Antibody substitutions at the surface of RidA

The antibody covers a largely helical surface of the enamine deaminase RidA from Streptomyces. Aromatic and aliphatic side chains lie there among acidic residues and glycine-containing loops.

The target sequence is: MERTAVNPVTWSVEMGFNQGEVVSGHTRTLYISGQTAMNADGKPQHDGDMPAQLALSVGNLEAVLGEAGMSLAHLVRLNVYTTDVDLVFQHYGVLAARLGAAGVAPTTTMLGVTRLAIPGQMVELEGTAVA

The starting antibody Fv is: VH: EVQLVESGGGLVQPGGSLRLSCAASEITPSVKSSRWVRQAPGKGLEWVSDIDWNGDISYADSVKGRFSISRDNSKNTMYLQMSDLRAEDTAVYYCAREDVGFTGFRDVWGQGTTVTVSS VL: DIQMTQSPASLSASVGDRVTISCQASQDIKSSLNWYQHKPGRAPKLLIFDASSLFTGVPSRFSGSGSGTHFTLTISSLQPEDIATYYCLQIGSDSSTFGGGTKVEIK

Folding the sequences together gives this model.
């Protein structure tokens, strides 16, 4: 498997993401449903607490990856949906530190949305991984 | 590696003024927040002031109206203008900065500069 | 301003001991709390941010927990290099507040 960064401009590289990425020679693709701060019983956690929601959401993303025999290092794409972009940026270190520790820089989109599907949830992570 | 260097400390009489500077060794496009923290002799750490990425400023009650934080992004430097200095402002002043990228988080502190207000 | 009450003010423990330090906030601060290590003559160092996230390069014997008004920093096995004063910091939109500090010494 080969991953090749595509950067016709380089400003994003210093911010920790590539403009694009070509993936070739992989044999498995994992599409991951949006992960929010839900516990194992499907109950929302950490109402009003963005850093705690980020921590649990990335933990839930890691759990899906692990069940598929993958890790954060296999992420090629990450979408971040939030009801409060400024608040996610304030606490983004929670996610950024985990991605940095895994040595991965997935292509990333962050968007503000009017609301998430589950009341009280303020951030949702959607990933795609390859191996 | 980002380094922060404070300067501008020294001995000053009560009622005097000093301007502290905090120069960063690198340009970093992802600065989230910059702050001043001080420690008086024999005391704990005390937060003094913040300036965040969108320019919002806050001050501790003990310095409000006397201190002013600012930054010059073109020089990668933050400042603390101190006026009407008092003996209780005697401390080591640290600058600190948080940088957040999409895959990295940095928390950087300077070594501190000493302000002594003689009474 | 939010008040932060840190306890104990000091402690002595042996190498290998489990050490727990507490901070209590005067109001709900969610998970917006950092832990710092400060050694004499050096700049403070971030250990834990946002209550429980371990900062890069910090040994895994350090951990943080809590939310709302009660938070703890735990050192699972105290080492000689952990002699320092430890501070919690609540970060808010209008103000931030350090706890009073906990001085940790080796017996």
């Amino acid at each position: 498997m080969e991953r090749t960064a595509v950067n016709p401009v380089t400003w994003s590289v210093e911010m920790g993401f590539n403009q694009g990425e070509v993936v070739s020679g992989h044999t498995r693709t994992l599409y991951i449903s949006g992960q929010t701060a839900m516990n194992a019983d499907g109950k929302p956690q950490h109402d009003g607490d963005m850093p705690a929601q980020l921590a649990l959401s990335v933990g839930n993303l890691e759990a899906v990856l692990g069940e598929a025999g993958m890790s954060l290092a296999h992420l090629v794409r990450l979408n971040v949906y939030t009801t409060d972009v400024d608040l996610v940026f304030q606490h983004y270190g929670v996610l950024a530190a985990r991605l940095g520790a895994a040595g991965v820089a997935p292509t990333t989109t962050m968007l503000g949305v009017t609301r998430l599907a589950i009341p009280g949830q303020m951030v949702e992570l959607e990933g795609t991984a390859v191996a | 590696e980002v380094q922060l260097v404070e300067s501008g400390g020294g001995l000053v009489q009560p009622g005097g003024s000093l301007r502290l500077s905090c120069a960063a060794s690198e340009i970093t496009p992802s600065v989230k927040s910059s702050r001043w923290v001080r420690q008086a002799p024999g005391k704990g750490l005390e937060w003094v002031s913040d300036i965040d990425w969108n320019g919002d400023i806050s001050y501790a009650d003990s310095v409000k109206g006397r201190f002013s934080i600012s930054r010059d992004n073109s020089k990668n430097t933050m400042y603390l203008q101190m006026s009407d200095l008092r003996a209780e402002d005697t401390a080591v002043y640290y600058c600190a900065r948080e940088d957040v990228g999409f895959t990295g988080f940095r928390d950087v502190w300077g070594q501190g500069t000493t302000v002594t207000v003689s009474s | 301003d939010i008040q932060m009450t840190q306890s104990p003010a000091s402690l002595s423990a042996s190498v290998g001991d489990r050490v727990t330090i507490s901070c209590q906030a005067s109001q709900d601060i969610k998970s917006s709390l950092n832990w710092y290590q400060h050694k004499p003559g050096r700049a403070p160092k971030l250990l834990i941010f946002d209550a429980s996230s371990l900062f890069t390069g910090v040994p895994s014997r350090f951990s943080g927990s809590g939310s709302g008004t009660h938070f703890t920093l735990t050192i699972s096995s105290l080492q000689p290099e952990d002699i320092a004063t430890y501070y919690c910091l609540q970060i808010g939109s209008d103000s931030s507040t350090f706890g009073g500090g906990t001085k940790v010494e080796i017996k």

The prefixes H: and L: mark heavy- and light-chain residues, and target residues have no prefix. Numbering runs sequentially along each chain. Every structure and outcome here is a prediction, with no affinity measurement behind it. Each trial is compared with the current lead, the best design so far.

Trial 1 makes L:Ser31→Arg in CDR-L1, where serine hydrogen-bonds to Asp49 and touches Pro51. The result is a large predicted loss, with no reliable binding pose. Arginine might seem a natural partner for aspartate, but it probably needs more room than this site offers.

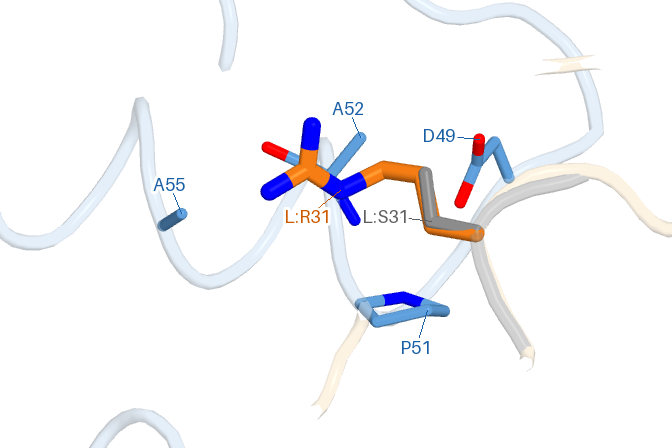
L:Ser31→Arg is overlaid on the earlier pose near Asp49 and Pro51, with the old side chain gray, the new one orange and target residues blue. Each close-up shows one of several predicted models, with close polar atoms joined by dashes; the discussion ignores those that don't recur across predictions.

Trial 2 tests H:Pro29→Ala in CDR-H1, where proline rests against Glu14. The substitution is predicted to be harmless but is not kept. The alanine backbone hydrogen-bonds to Glu14, perhaps compensating for the missing ring.

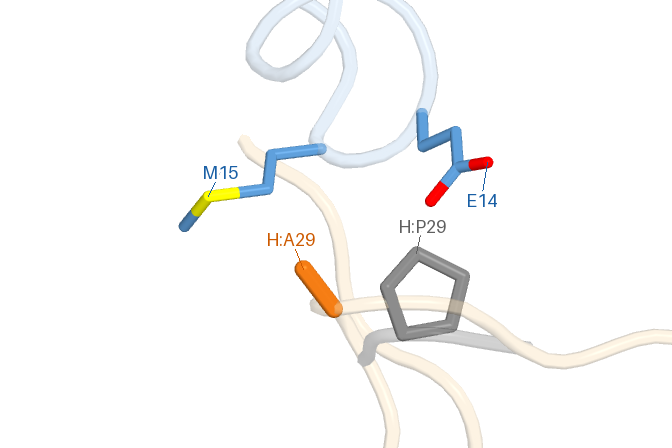
H:Pro29→Ala is shown beside Glu14 and Met15.

Trial 3 makes H:Thr103→Asn in CDR-H3. Threonine hydrogen-bonds to the Gly16 backbone and touches Leu99 and Ala105. The change is predicted to boost binding, and the variant becomes the current lead. Asparagine lies against Gly16 and Leu99, forms a backbone-to-backbone hydrogen bond with Gly100 and bonds to the Val104 backbone. It seems better matched to this stretch of polar main chain.

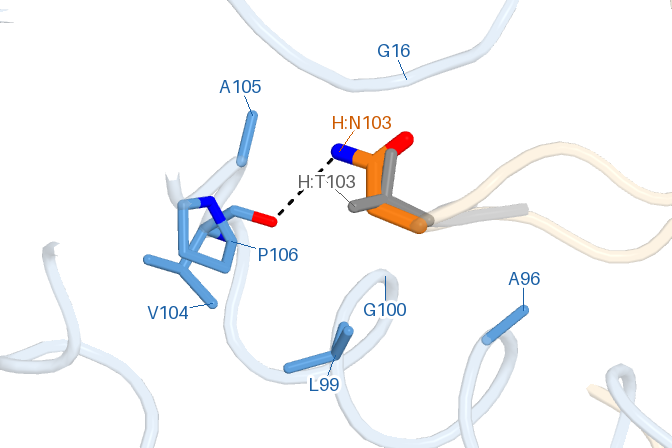
H:Thr103→Asn is shown with Gly16, Leu99, Gly100 and Val104.

Trial 4 replaces the proline touching Glu14 through H:Pro29→Ser. Predicted affinity is essentially unchanged, so proline stays. Serine finds no lasting partner, while H:Trp53 loses contact with Asp86 and Phe89, and H:Asn103 with Leu99. The contacts do not explain this tolerance.

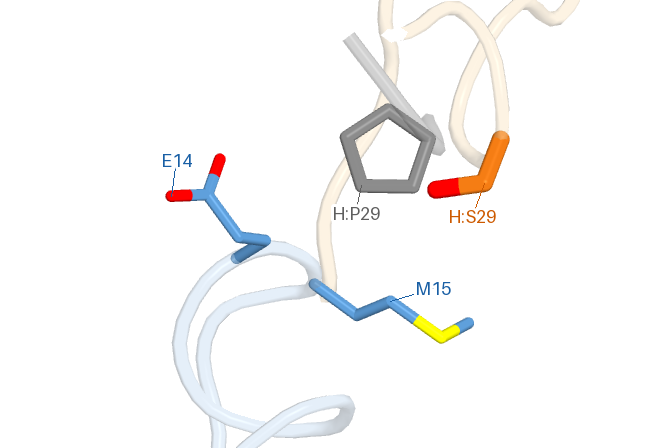
H:Pro29→Ser appears beside Glu14 and Met15.

Trial 5 pairs H:Pro29→Val with H:Lys32→Trp in CDR-H1. Proline touches Glu14, and lysine lies against Gln90 and hydrogen-bonds to its backbone. Predicted affinity is lower. Valine still meets Glu14, but tryptophan makes no stable contact. Losing Gln90 may be the cause, although neither substitution is tested alone.

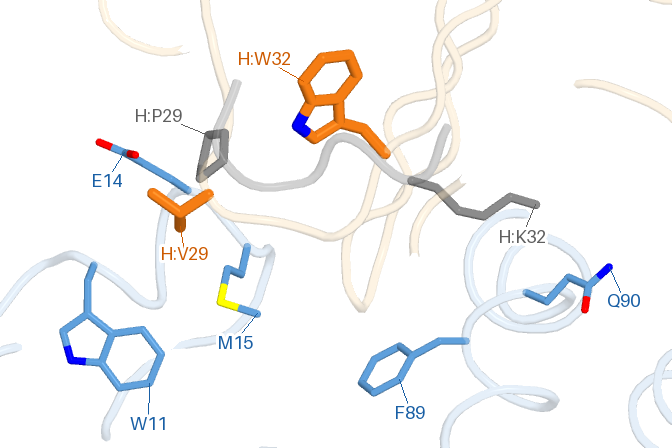
H:Pro29→Val and H:Lys32→Trp are shown with Glu14, Phe89 and Gln90.

Trial 6 combines H:Phe102→Ile in CDR-H3 with L:Asp50→Leu in CDR-L2. Phenylalanine nestles among Met15, Gly16, Phe17, Phe89, Tyr92 and Thr108, its backbone bonded to that of Met15. Aspartate touches Pro51 and Val94 and hydrogen-bonds to His91. The pair is predicted to be very harmful, and no dependable complex emerges. Losing the aromatic ring, the polar bond or both could be responsible.

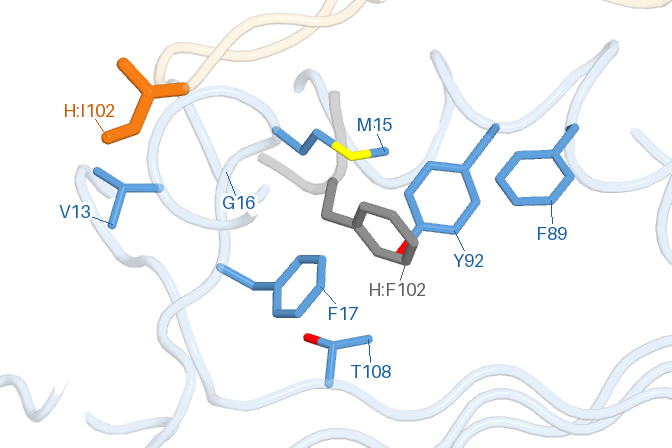
H:Phe102→Ile is overlaid on the earlier pose among Met15, Phe17, Phe89 and Tyr92.

Trial 7 makes H:Phe105→Leu in CDR-H3, where the ring lies on Gly93. This is predicted to diminish binding sharply. Leucine makes no persistent contact, H:Trp53 loses Phe89, and H:Asn103 loses Leu99. Glycine leaves a flat patch on a helix, which a ring probably covers better than a branched chain.

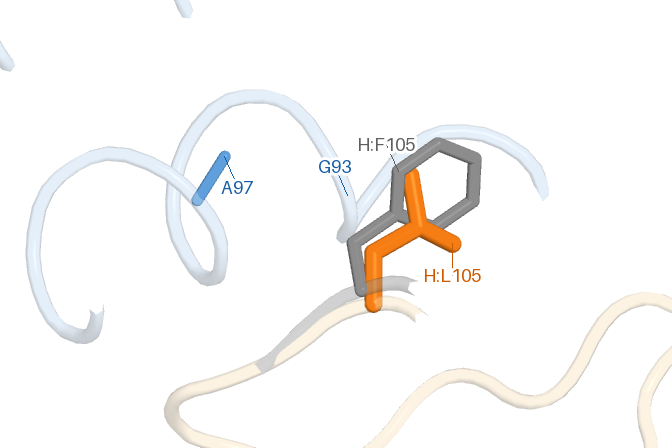
H:Phe105→Leu is shown with Gly93 and Ala97.

Trial 8 joins H:Val31→Phe in CDR-H1 with L:Lys30→Tyr in CDR-L1. Valine has no consistent partner, while lysine touches Gly48 and Asp49. The outcome is a predicted gain, and both are carried forward. Phenylalanine reaches Met15 and Phe89, and tyrosine keeps the lysine's contacts. Gln90 parts from H:Lys32 and hydrogen-bonds to the L:Ile91 backbone. Added hydrophobic packing is a plausible reason, but neither substitution can be credited alone.

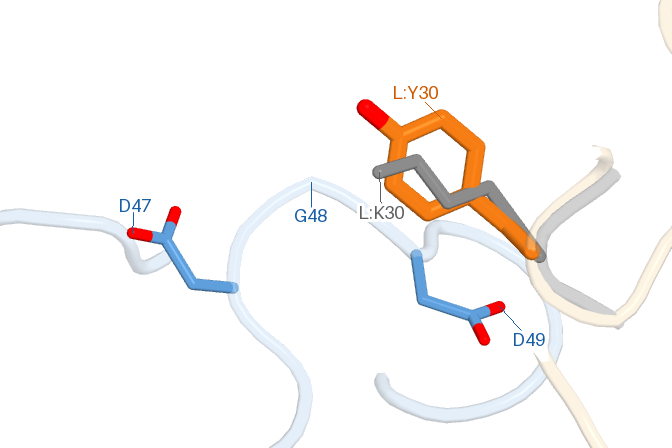
L:Lys30→Tyr appears beside Asp47, Gly48 and Asp49.

Trial 9 tests H:Phe102→Tyr, in the cluster around Phe17 and Tyr92, with L:Ser31→Phe, at the serine bonded to Asp49. Predicted affinity is far lower, and the pose is uncertain. Burying a hydroxyl or crowding the serine's site could each account for this.

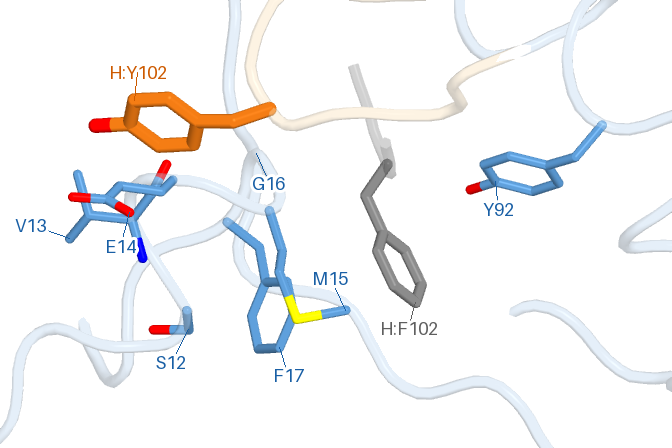
H:Phe102→Tyr is overlaid on the earlier pose near Met15, Phe17 and Tyr92.

Trial 10 couples H:Trp53→Tyr in CDR-H2 with L:Ser31→Arg. Tryptophan leans on Asp86 and Phe89, and serine engages Asp49 and Pro51. A large predicted loss follows, without a trustworthy pose. The arginine behaves this way alone in trial 1, so it is probably sufficient here.

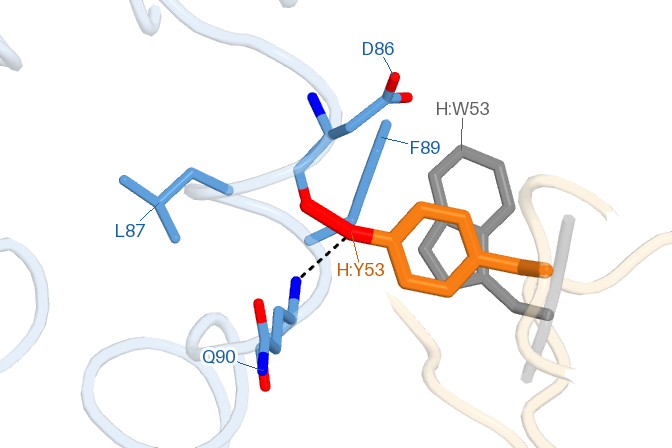
H:Trp53→Tyr is shown with Asp86, Phe89 and Gln90.

Trial 11 makes H:Pro29→Lys and H:Phe31→Ile. Proline now touches Glu14 and Met15, and phenylalanine touches Met15 and Phe89. The pair is predicted to be harmless, and the current lead stands. Lysine retains Glu14 and isoleucine retains Phe89, while both lose Met15. Those lost contacts may be dispensable, or offset by placing a positive charge near glutamate.

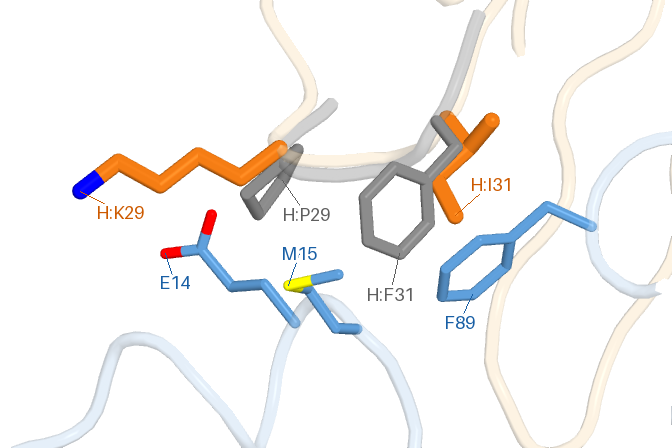
H:Pro29→Lys and H:Phe31→Ile appear with Glu14, Met15 and Phe89.

Trial 12 applies H:Pro29→Ser to the current lead, removing the ring beside Glu14 and Met15. Predicted binding stays about level, and the variant is set aside. Serine only grazes Glu14, and H:Asn103 trades Leu99 for Ala105. The proline's packing appears to matter little.

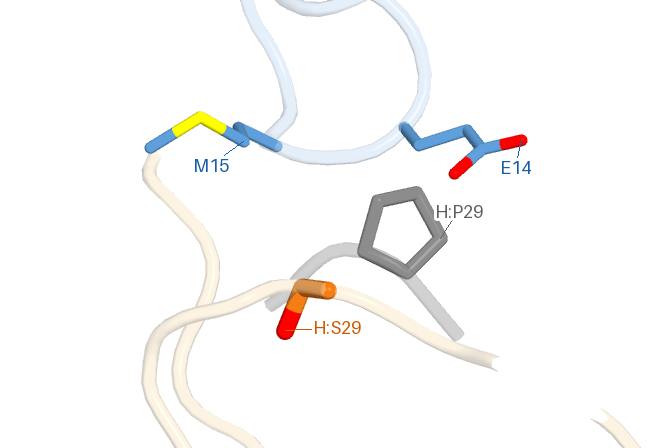
H:Pro29→Ser is shown with Glu14 and Met15.

Trial 13 introduces L:Tyr30→Asp and the framework substitution L:Phe49→Asp. Tyrosine covers Gly48 and Asp49, and phenylalanine covers Gly93 and Val94. Together they are predicted to diminish binding greatly, leaving no convincing pose. One new carboxylate would face the target's Asp49 and the other a nonpolar patch, so either could be at fault.

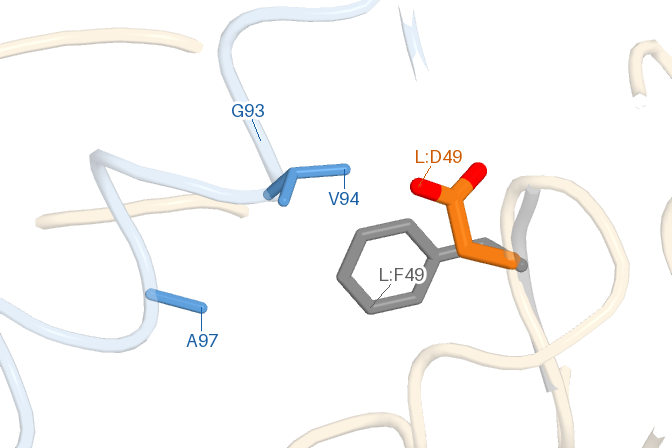
L:Phe49→Asp is overlaid on the earlier pose near Gly93, Val94 and Ala97.

Trial 14 combines H:Trp53→Tyr with H:Asp99→Met in CDR-H3. Tryptophan contacts Asp86 and Phe89, whereas the aspartate has no regular target partner. Predicted affinity is about the same, and neither is kept. Tyrosine hydrogen-bonds to Asp86 and still touches Phe89, methionine stays unengaged, and L:Ile91 loses its bond to Gln90. Tyrosine seems an adequate replacement, which further implicates the arginine in trial 10.

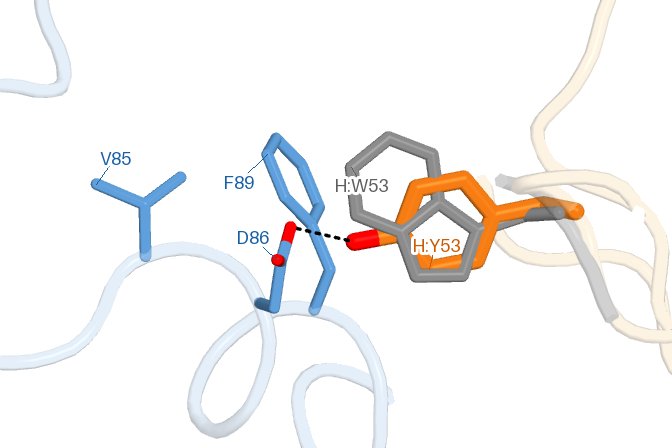
H:Trp53→Tyr appears beside Val85, Asp86 and Phe89.

Trial 15 pairs H:Pro29→Ser with H:Gly104→Tyr in CDR-H3. Proline touches Glu14 and Met15, and glycine shares a backbone hydrogen bond with Ala96. The pair is predicted to be helpful and enters the current lead. Tyrosine gives up Ala96 to lie against Met15 and Gly16 and hydrogen-bond to the Glu14 backbone. Serine also bonds to Glu14, and H:Phe102 exchanges Gly16 for Met110. Since serine alone is neutral, tyrosine probably drives the gain, though the two may cooperate.

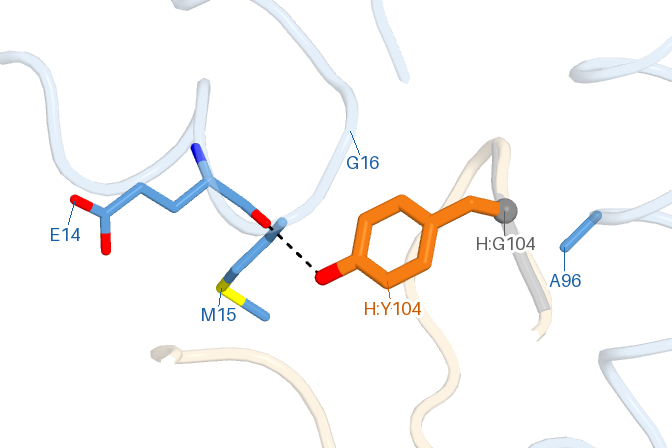
H:Gly104→Tyr is shown with Glu14, Met15, Gly16 and Ala96.

Trial 16 makes H:Asn103→Leu, where asparagine touches Gly16 and Leu99 and bonds to the Gly100 and Val104 backbones. Predicted affinity is much lower. Leucine contacts Gly16, Leu99, Val104 and Ala105, but the hydrogen bonds disappear. Nonpolar packing apparently cannot replace them.

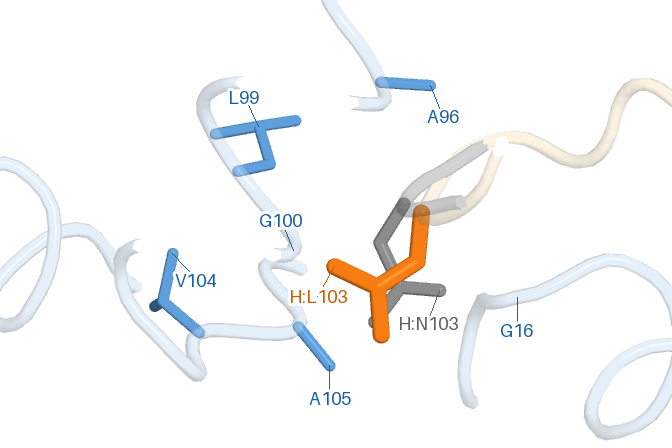
H:Asn103→Leu appears with Gly16, Leu99, Gly100 and Val104.

The best design comes from trial 15 and carries H:Pro29→Ser, H:Val31→Phe, H:Thr103→Asn, H:Gly104→Tyr and L:Lys30→Tyr. Its predicted affinity is far higher than the starting antibody's, and its interface is modelled with confidence.

Its sequence is: VH: EVQLVESGGGLVQPGGSLRLSCAASEITSSFKSSRWVRQAPGKGLEWVSDIDWNGDISYADSVKGRFSISRDNSKNTMYLQMSDLRAEDTAVYYCAREDVGFNYFRDVWGQGTTVTVSS VL: DIQMTQSPASLSASVGDRVTISCQASQDIYSSLNWYQHKPGRAPKLLIFDASSLFTGVPSRFSGSGSGTHFTLTISSLQPEDIATYYCLQIGSDSSTFGGGTKVEIK

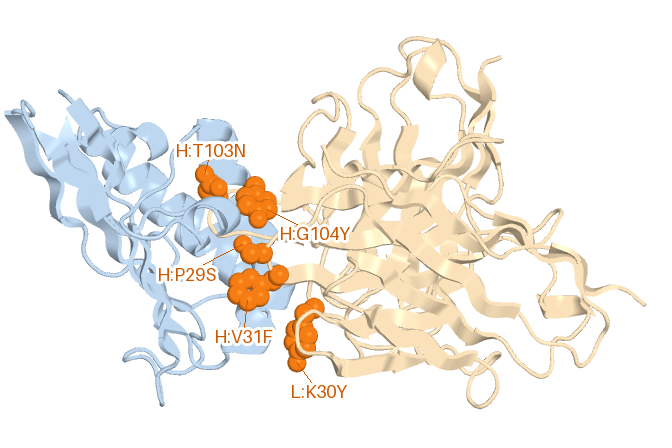
The final complex shows the target in pale blue and the antibody in pale orange, with substituted side chains as orange spheres.

Against this target, the predictions favor an aromatic CDR-H3, with H:Phe102 in the hydrophobic cluster around Phe17 and Tyr92, H:Tyr104 over Met15 and Gly16, and H:Phe105 on Gly93. Between them, H:Asn103 supplies hydrogen bonds to the target's main chain. Nearby, Phe89 accepts tryptophan or tyrosine at H:53 and phenylalanine or isoleucine at H:31, while H:29 tolerates varied side chains.

In the light chain, the favored designs keep small, polar L:Ser31 against Asp49. They also have L:Tyr30 beside Gly48, L:Phe49 on Gly93 and Val94, and L:Asp50 bonded to His91, although these positions are tested only in pairs. The predictions argue most clearly against arginine at L:31 and leucine at H:103 or H:105, and more tentatively against altering H:Phe102 or replacing the contacting light-chain rings with acidic side chains.